# A minibinder against a putative pyridoxamine 5'-phosphate oxidase domain protein

The target was a pyridoxamine 5'-phosphate oxidase putative domain-containing protein, possibly represented here by a single domain. Its site was mostly helical, mixing aromatic and aliphatic side chains with polar and charged ones.

Target sequence: MATFDPKTFLQDMARPRSLAELVAAGDLVDCTLMANWHGFQFPCFLTIGAWEAVIGPRGKVSAMLPPAEMRRQGERQHSLWRIAAQQMNRYAATAKGKRVPDAVPLHVPGVNSADLQRLEIRVATDSAGQLYVTVRLTGE

Starting minibinder, 65 residues: MSEETYKRVKEIFDRLMKAGITPDSVEDPSKQAFIMLVLQAGGNPSDEQVKAAEEAVEKLEKEKQ

Folding the sequences together gives this model.
């Protein structure tokens, strides 16, 4: 049995998770390439909850979505990241060197409701110091 | 996503950008569906999905000439 080292144990318990660990846990959907297409310069993600609320059911490797659903989800992804980029640019322009809020509001139509869903765009830092963006439901 | 798969998907996006092809600019619904499938799978696409998207991009590039 390995010798217990309290210092190493506490460090292991408290360490922030890497982006790879967060994605592997299934908590985040990687949208980096679509978001970079709209001008984001960091890794970008949607939470599972946000994805299902505003994009639709998540496709699986072997599962086929109907063609109309695939088209709707693609259009929703494109629209979401375009609007998110516009919101970030708007807040950056009004900040004029001042601090941008921790959470930038984003409102988009939901897949199951005519009402706008309330999302937040958040910038965070992973365990390696890499800045990344998440978009999540407000209150998540 | 593996580094190899990420490079292939990134090249698909780069080719679409160079050709000026966006979801808004593609009028054929079946071709738009292929592009949207690649964009939707932005987590961990299968080799079959990546290959289908590469083929769709190649067809779209030829049609735009």

All structures and binding effects described here were computed predictions, not experimental measurements. Each mutant was compared with the parent, meaning the best design up to that point, and its substitutions were carried forward only where stated.

## Helix 2 and the loop after it

M36V shortened a methionine in binder helix 2, which had no assignable contacts because the starting design could not be placed reliably on the target. The calculation was indifferent to the change. The mutant also lacked a dependable binding mode, leaving no interface to interpret.

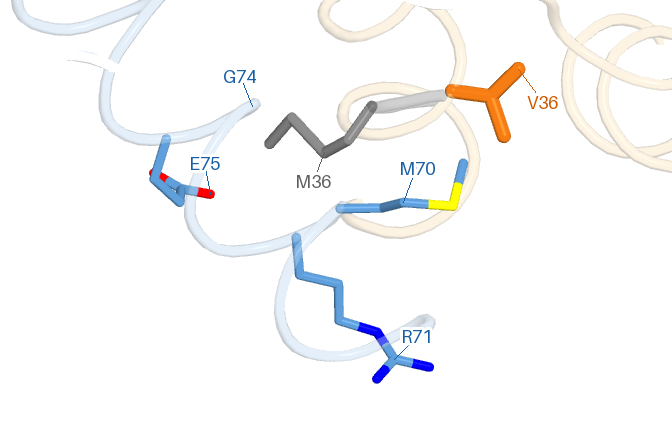
M36V, with the old side chain in gray, the new one in orange, and target Met70, Arg71, Gly74 and Glu75 in blue. In every panel, a dashed line is a polar contact in that particular model; the text counts only contacts that most of the models share.

Q32W and L37I put a large aromatic and a β-branched side chain into the same helix, again at positions without known partners. The pair was disfavored by the calculation. The binder's placement remained uncertain, so contacts could not explain the decline.

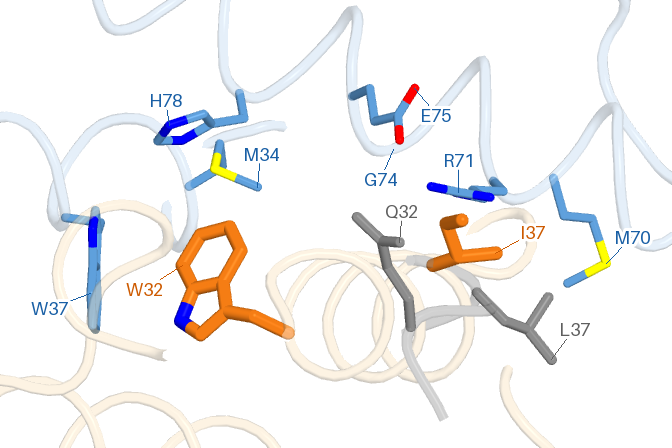
L37I and Q32W, with target residues including Met34, Trp37, Met70 and His78.

Q32E and M36S in helix 2 were combined with G43T in the following loop, all at residues with no established contacts. The calculation favored this mutant, and it became the parent. A defined complex emerged, in which binder Thr43 rested on target Trp51, Ser36 grazed target Arg71, and Glu32 had no lasting partner. Threonine may have offered the indole ring a surface that glycine lacked, but no single substitution could be credited.

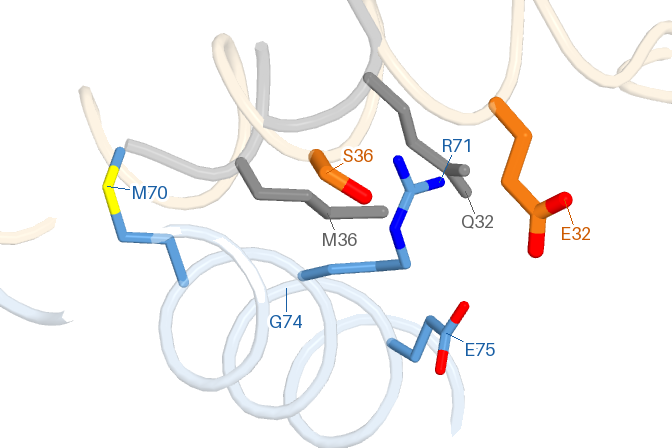
M36S and Q32E beside target Met70, Arg71, Gly74 and Glu75.

S36V replaced the serine that grazed target Arg71 with a nonpolar residue. This was disfavored. The binder shifted, Val36 found no steady contact, and binder Leu39 came away from target Gly74. In this background, valine apparently cost existing packing without supplying any of its own.

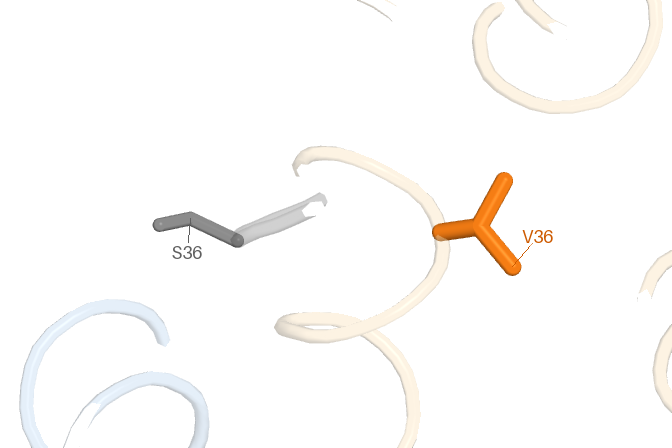
S36V, with the old binder laid onto the new pose and no target residue near enough to draw.

Q40R changed a binder loop glutamine that lightly touched target Met70. The calculation strongly disfavored it, and the complex was no longer well defined. A longer, positively charged side chain may have been hard to accommodate there, although the glutamine's faint contact did little to explain so large an effect.

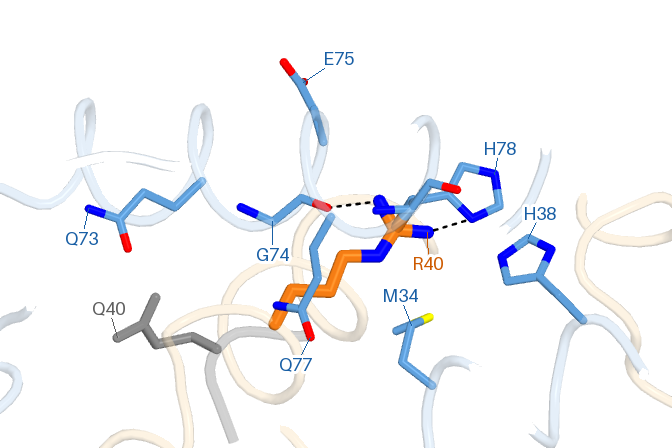
Q40R among target residues including Gln73, Gly74, Gln77 and His78.

K10E, S36E and Q40R were introduced together. In the parent, Lys10 of helix 1 lay against target Leu33, while Ser36 and Gln40 brushed target Arg71 and Met70, respectively. The combination was disfavored. The binder moved but kept those partners, with Arg40 now packed against target Met70. These contacts gave no clear reason for the loss.

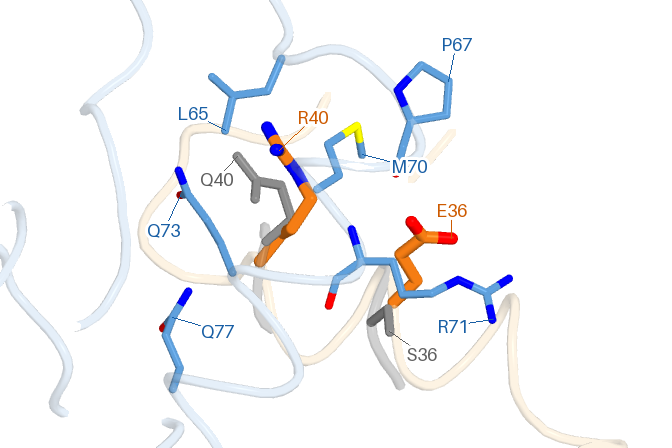
Q40R and S36E, with target residues including Leu65, Met70, Arg71 and Gln73.

## The loops and their neighboring helices

V26I enlarged a binder loop valine that lay on target Trp37, and S36V again replaced the serine near target Arg71. This pair was favored by the calculation, and both substitutions were carried forward. In a shifted pose, Ile26 stayed on target Trp37 and Val36 lightly met target Met34 and His78, although binder Leu39 again left target Gly74. Because S36V alone had been disfavored, V26I made the difference in this background, perhaps because its extra carbon fitted the tryptophan better.

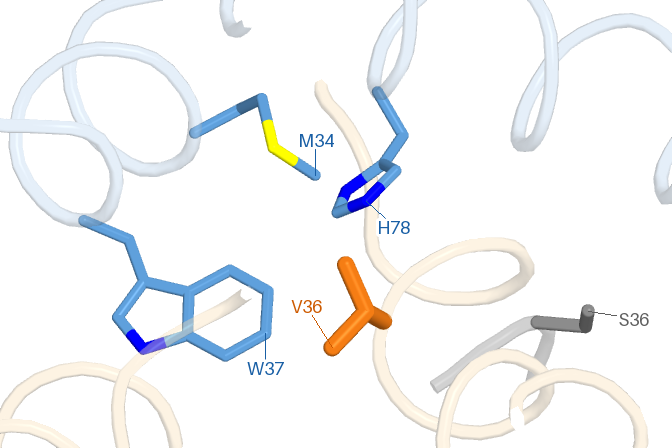
S36V near target Met34, Trp37 and His78, with the old binder superimposed on the new pose.

I21T and I26Y altered two binder loop residues at target Trp37, where Ile21 made a backbone hydrogen bond and Ile26 provided packing. The mutant was strongly disfavored and had no reliable placement. Threonine could in principle keep a backbone bond, so a change in loop shape or crowding by tyrosine were plausible causes.

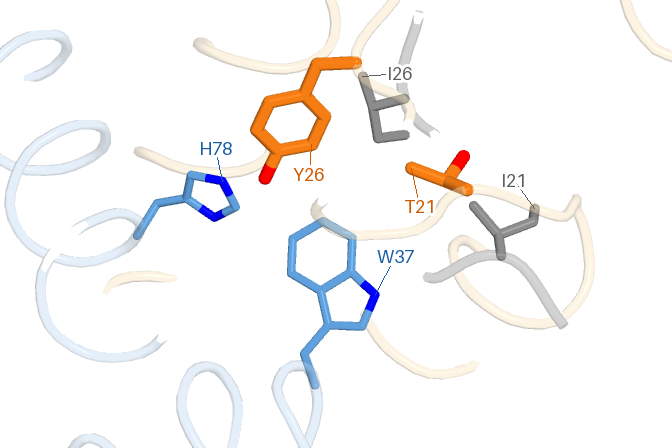
I26Y and I21T with target Trp37 and His78.

P23V removed a loop proline that sat against target Trp37 and His38, while Q40M replaced the glutamine now lying on target Met34 and Gln77. The calculation heavily disfavored the pair. No clear binding mode survived, possibly because one loop lost the proline's rigidity or the other lost a polar amide.

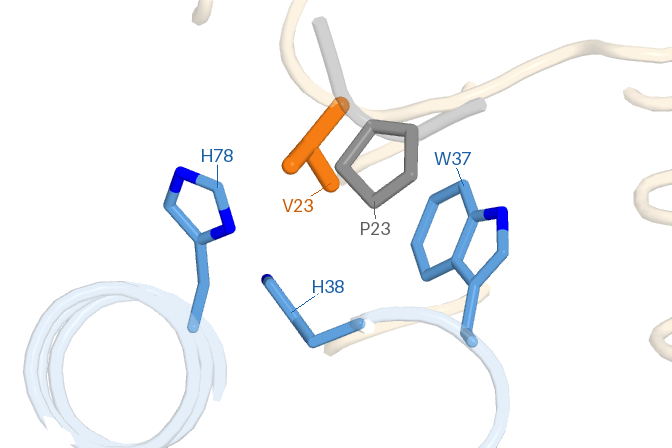
P23V beside target Trp37, His38 and His78.

F13Q and P23A changed the helix 1 phenylalanine that covered target Leu33, Met34 and Trp37, along with the proline on target Trp37 and His38. This mutant was strongly disfavored, and its position on the target became uncertain. Both substitutions removed nonpolar surface around the same tryptophan, a likely cause, though their effects were not separated.

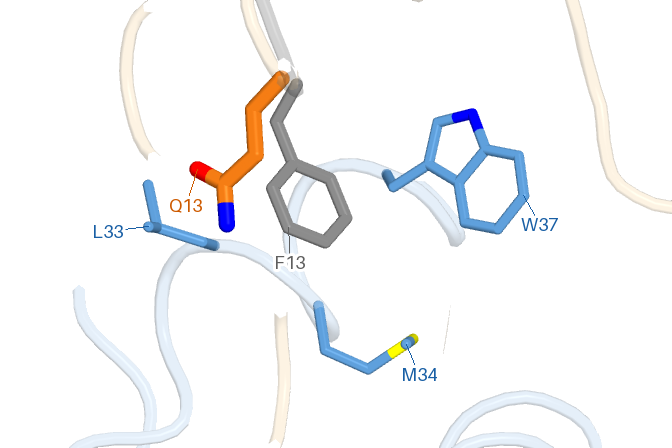
F13Q laid onto the parent's pose, with target Leu33, Met34 and Trp37.

G42F added an aromatic ring at a binder loop glycine that just reached target Trp51. The calculation disfavored it. Phe42 made no persistent contact, although binder Pro23 gained packing on target His78. The ring apparently could not use the nearby tryptophan, and the loop may have needed glycine's backbone freedom.

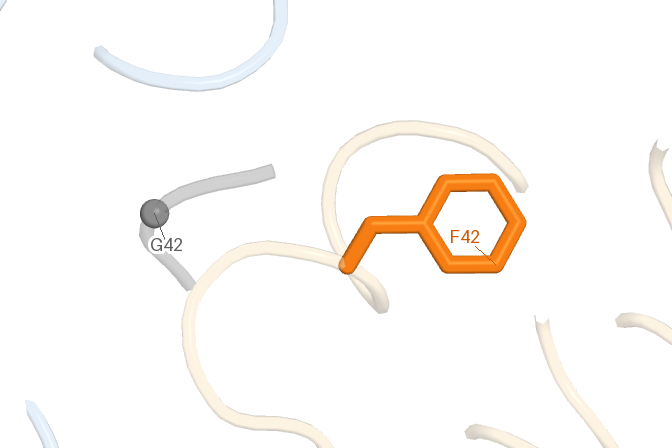
G42F, with the old binder overlaid on the new pose and no target residue within drawing range.

K10H and V36Y replaced the lysine on target Leu33 and the valine that skimmed target Met34 and His78. Together they were disfavored by a wide margin, leaving no trustworthy pose. Burying the tyrosine hydroxyl might have been costly, but the histidine could also have contributed.

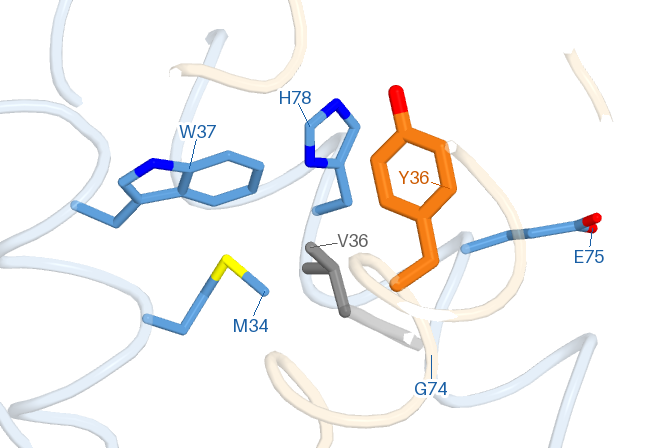
V36Y laid onto the parent's pose, with target residues including Met34, Trp37 and His78.

P23L and G42M put larger hydrophobic residues in place of the proline on target Trp37 and His38 and the glycine at the edge of target Trp51. The calculation strongly disfavored the result, and the binder had no settled position. Proline and glycine both have unusual backbone preferences, so either loop may have been distorted.

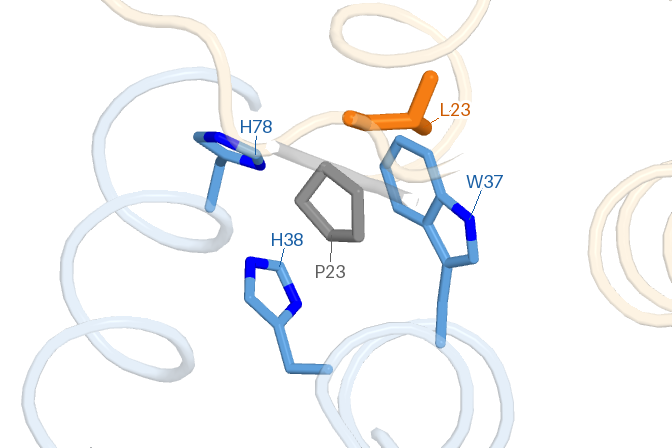
P23L placed on the parent's pose, beside target Trp37, His38 and His78.

L16E and Q40R introduced charges at binder Leu16, which reached from helix 1 to target Trp37, and at Gln40, which contacted target Met34 and Gln77. The pair was sharply disfavored, with no dependable complex. Q40R had already done badly alone in an earlier parent, so any added cost of a carboxylate beside the tryptophan remained uncertain.

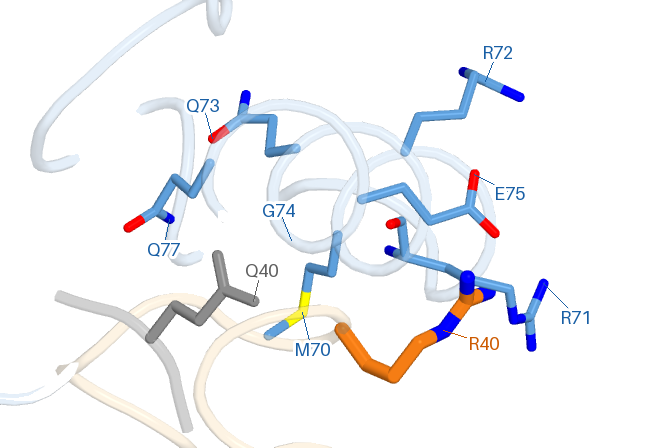
Q40R laid onto the parent's pose, with target residues including Met70, Gln73, Gly74 and Gln77.

D24Q neutralized a binder loop aspartate that formed a salt bridge with target Arg82, and Q40R again replaced the glutamine on target Met34 and Gln77. The calculation strongly disfavored this mutant. The binder shifted and Gln24 had no stable partner, while Arg40 lay on target Leu65 and hydrogen-bonded to target Gln73. The new contacts apparently did not make up for the arrangement they displaced.

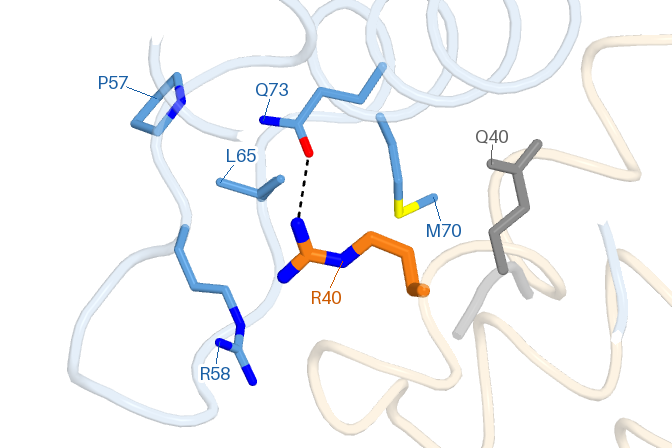
Q40R near target Leu65, Met70 and Gln73, with the old binder laid onto the new pose.

L16E and D24G changed the leucine on target Trp37 and the aspartate paired with target Arg82. This combination was also strongly disfavored, and no binding mode could be assigned. Charge in a nonpolar patch, loss of the salt bridge and a looser loop were all possible causes.

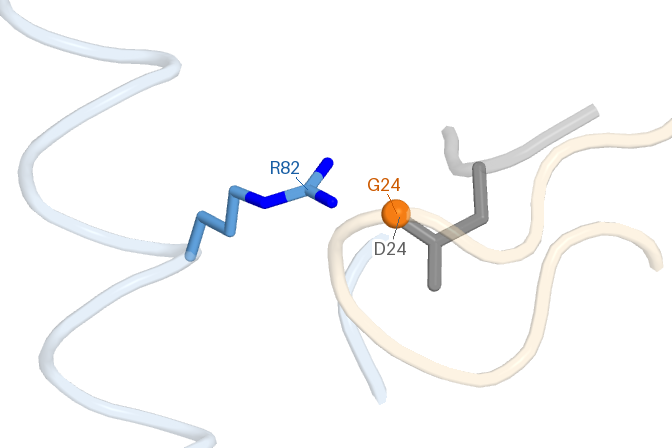
D24G superimposed on the parent's pose, with target Arg82.

## The faces of helices 1 and 2

E32K reversed the charge of a helix 2 glutamate that had no steady contact with the target. The calculation strongly favored it, and the mutant became the parent. Lys32 itself only brushed target His78, but the binder repositioned. Its Ile35 gained packing on target Trp37, Val36 settled against target His78, and Phe13 exchanged target Met34 for Asn36. The benefit was probably indirect, arising from better seating of the nonpolar face, though the contacts did not reveal why lysine produced the shift.

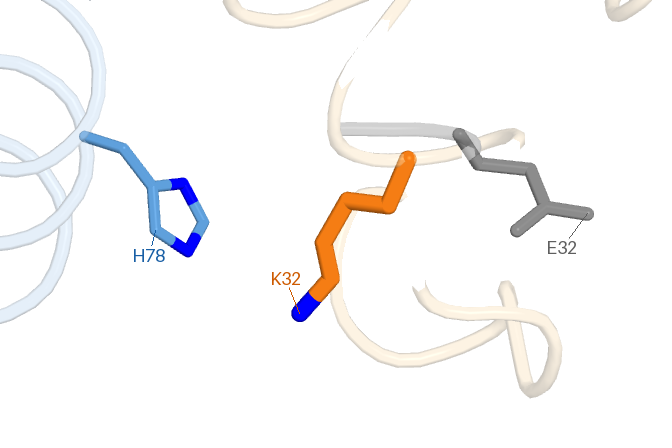
E32K beside target His78.

Y6K replaced a helix 1 tyrosine that leaned on target Leu33. It was neither favored nor disfavored, and the parent was retained. Lys6 had no regular partner, and binder Lys10 also lost its contact with target Leu33, suggesting that packing at this edge contributed little.

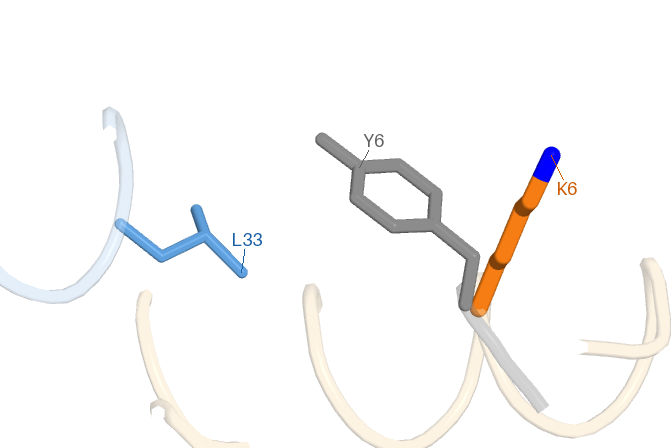
Y6K with target Leu33.

K10R and V36F changed the lysine on target Leu33 and the valine seated against target Met34, Gly74 and His78. The calculation showed no real preference, so the parent stayed. Arg10 only grazed target Leu33, while Phe36 packed against target Met34, Trp37 and His78. Binder Asp24 gained a hydrogen bond to target His78 and a salt bridge to target Arg82, and binder Leu39 reached target Leu33. In exchange, binder Leu37 left target Arg71, and Gln40 lost hydrogen bonds to target Gln77 and the Gly74 backbone. The gains and losses appeared to cancel.

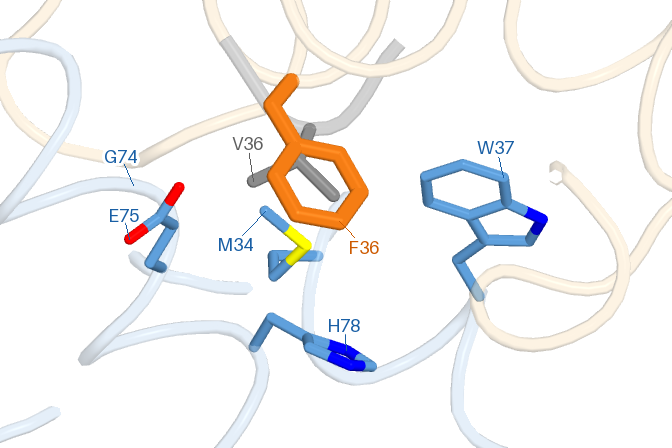
V36F among target Met34, Trp37, Gly74, Glu75 and His78.

## The interface as a whole

The best design was the parent produced by E32K, which differed from the start by V26I, Q32K, M36V and G43T. The calculation strongly favored it over the starting design, and its interface was predicted with confidence.

Final sequence: MSEETYKRVKEIFDRLMKAGITPDSIEDPSKKAFIVLVLQAGTNPSDEQVKAAEEAVEKLEKEKQ

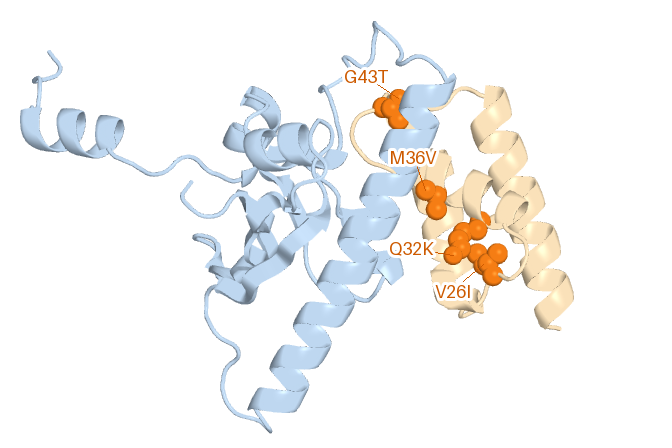
The final complex, with the target in pale blue, the binder in pale orange, and side chains that differ from the start as orange spheres.

The predictions favored a nonpolar pocket around target Trp37, built from binder Phe13, Leu16, Met17, Pro23, Ile26, Ile35 and Leu39, with a backbone hydrogen bond from Ile21. Mutants that made binder positions 13, 16 or 21 polar, replaced Pro23 or put tyrosine at 26 were all strongly disfavored, although each carried two substitutions.

Along the target helix spanning Met70 to His78, the favored arrangement used hydrophobic residues at binder positions 36 and 37 and a neutral amide at 40. Binder Gln40 hydrogen-bonded to target Gln77 and to the backbone of target Met70 and Gly74. Small residues followed in the binder loop, with Ala41 on target Cys31 and Trp51, glycine at 42, and Thr43 on target Met70.

The predictions also preferred lysine to glutamate at binder position 32, despite its slight contact, while position 6 tolerated lysine and the effect of valine at 36 depended on its background. They argued against phenylalanine at 42 and, most consistently, against arginine at 40, which was disfavored alone and in every combination tried.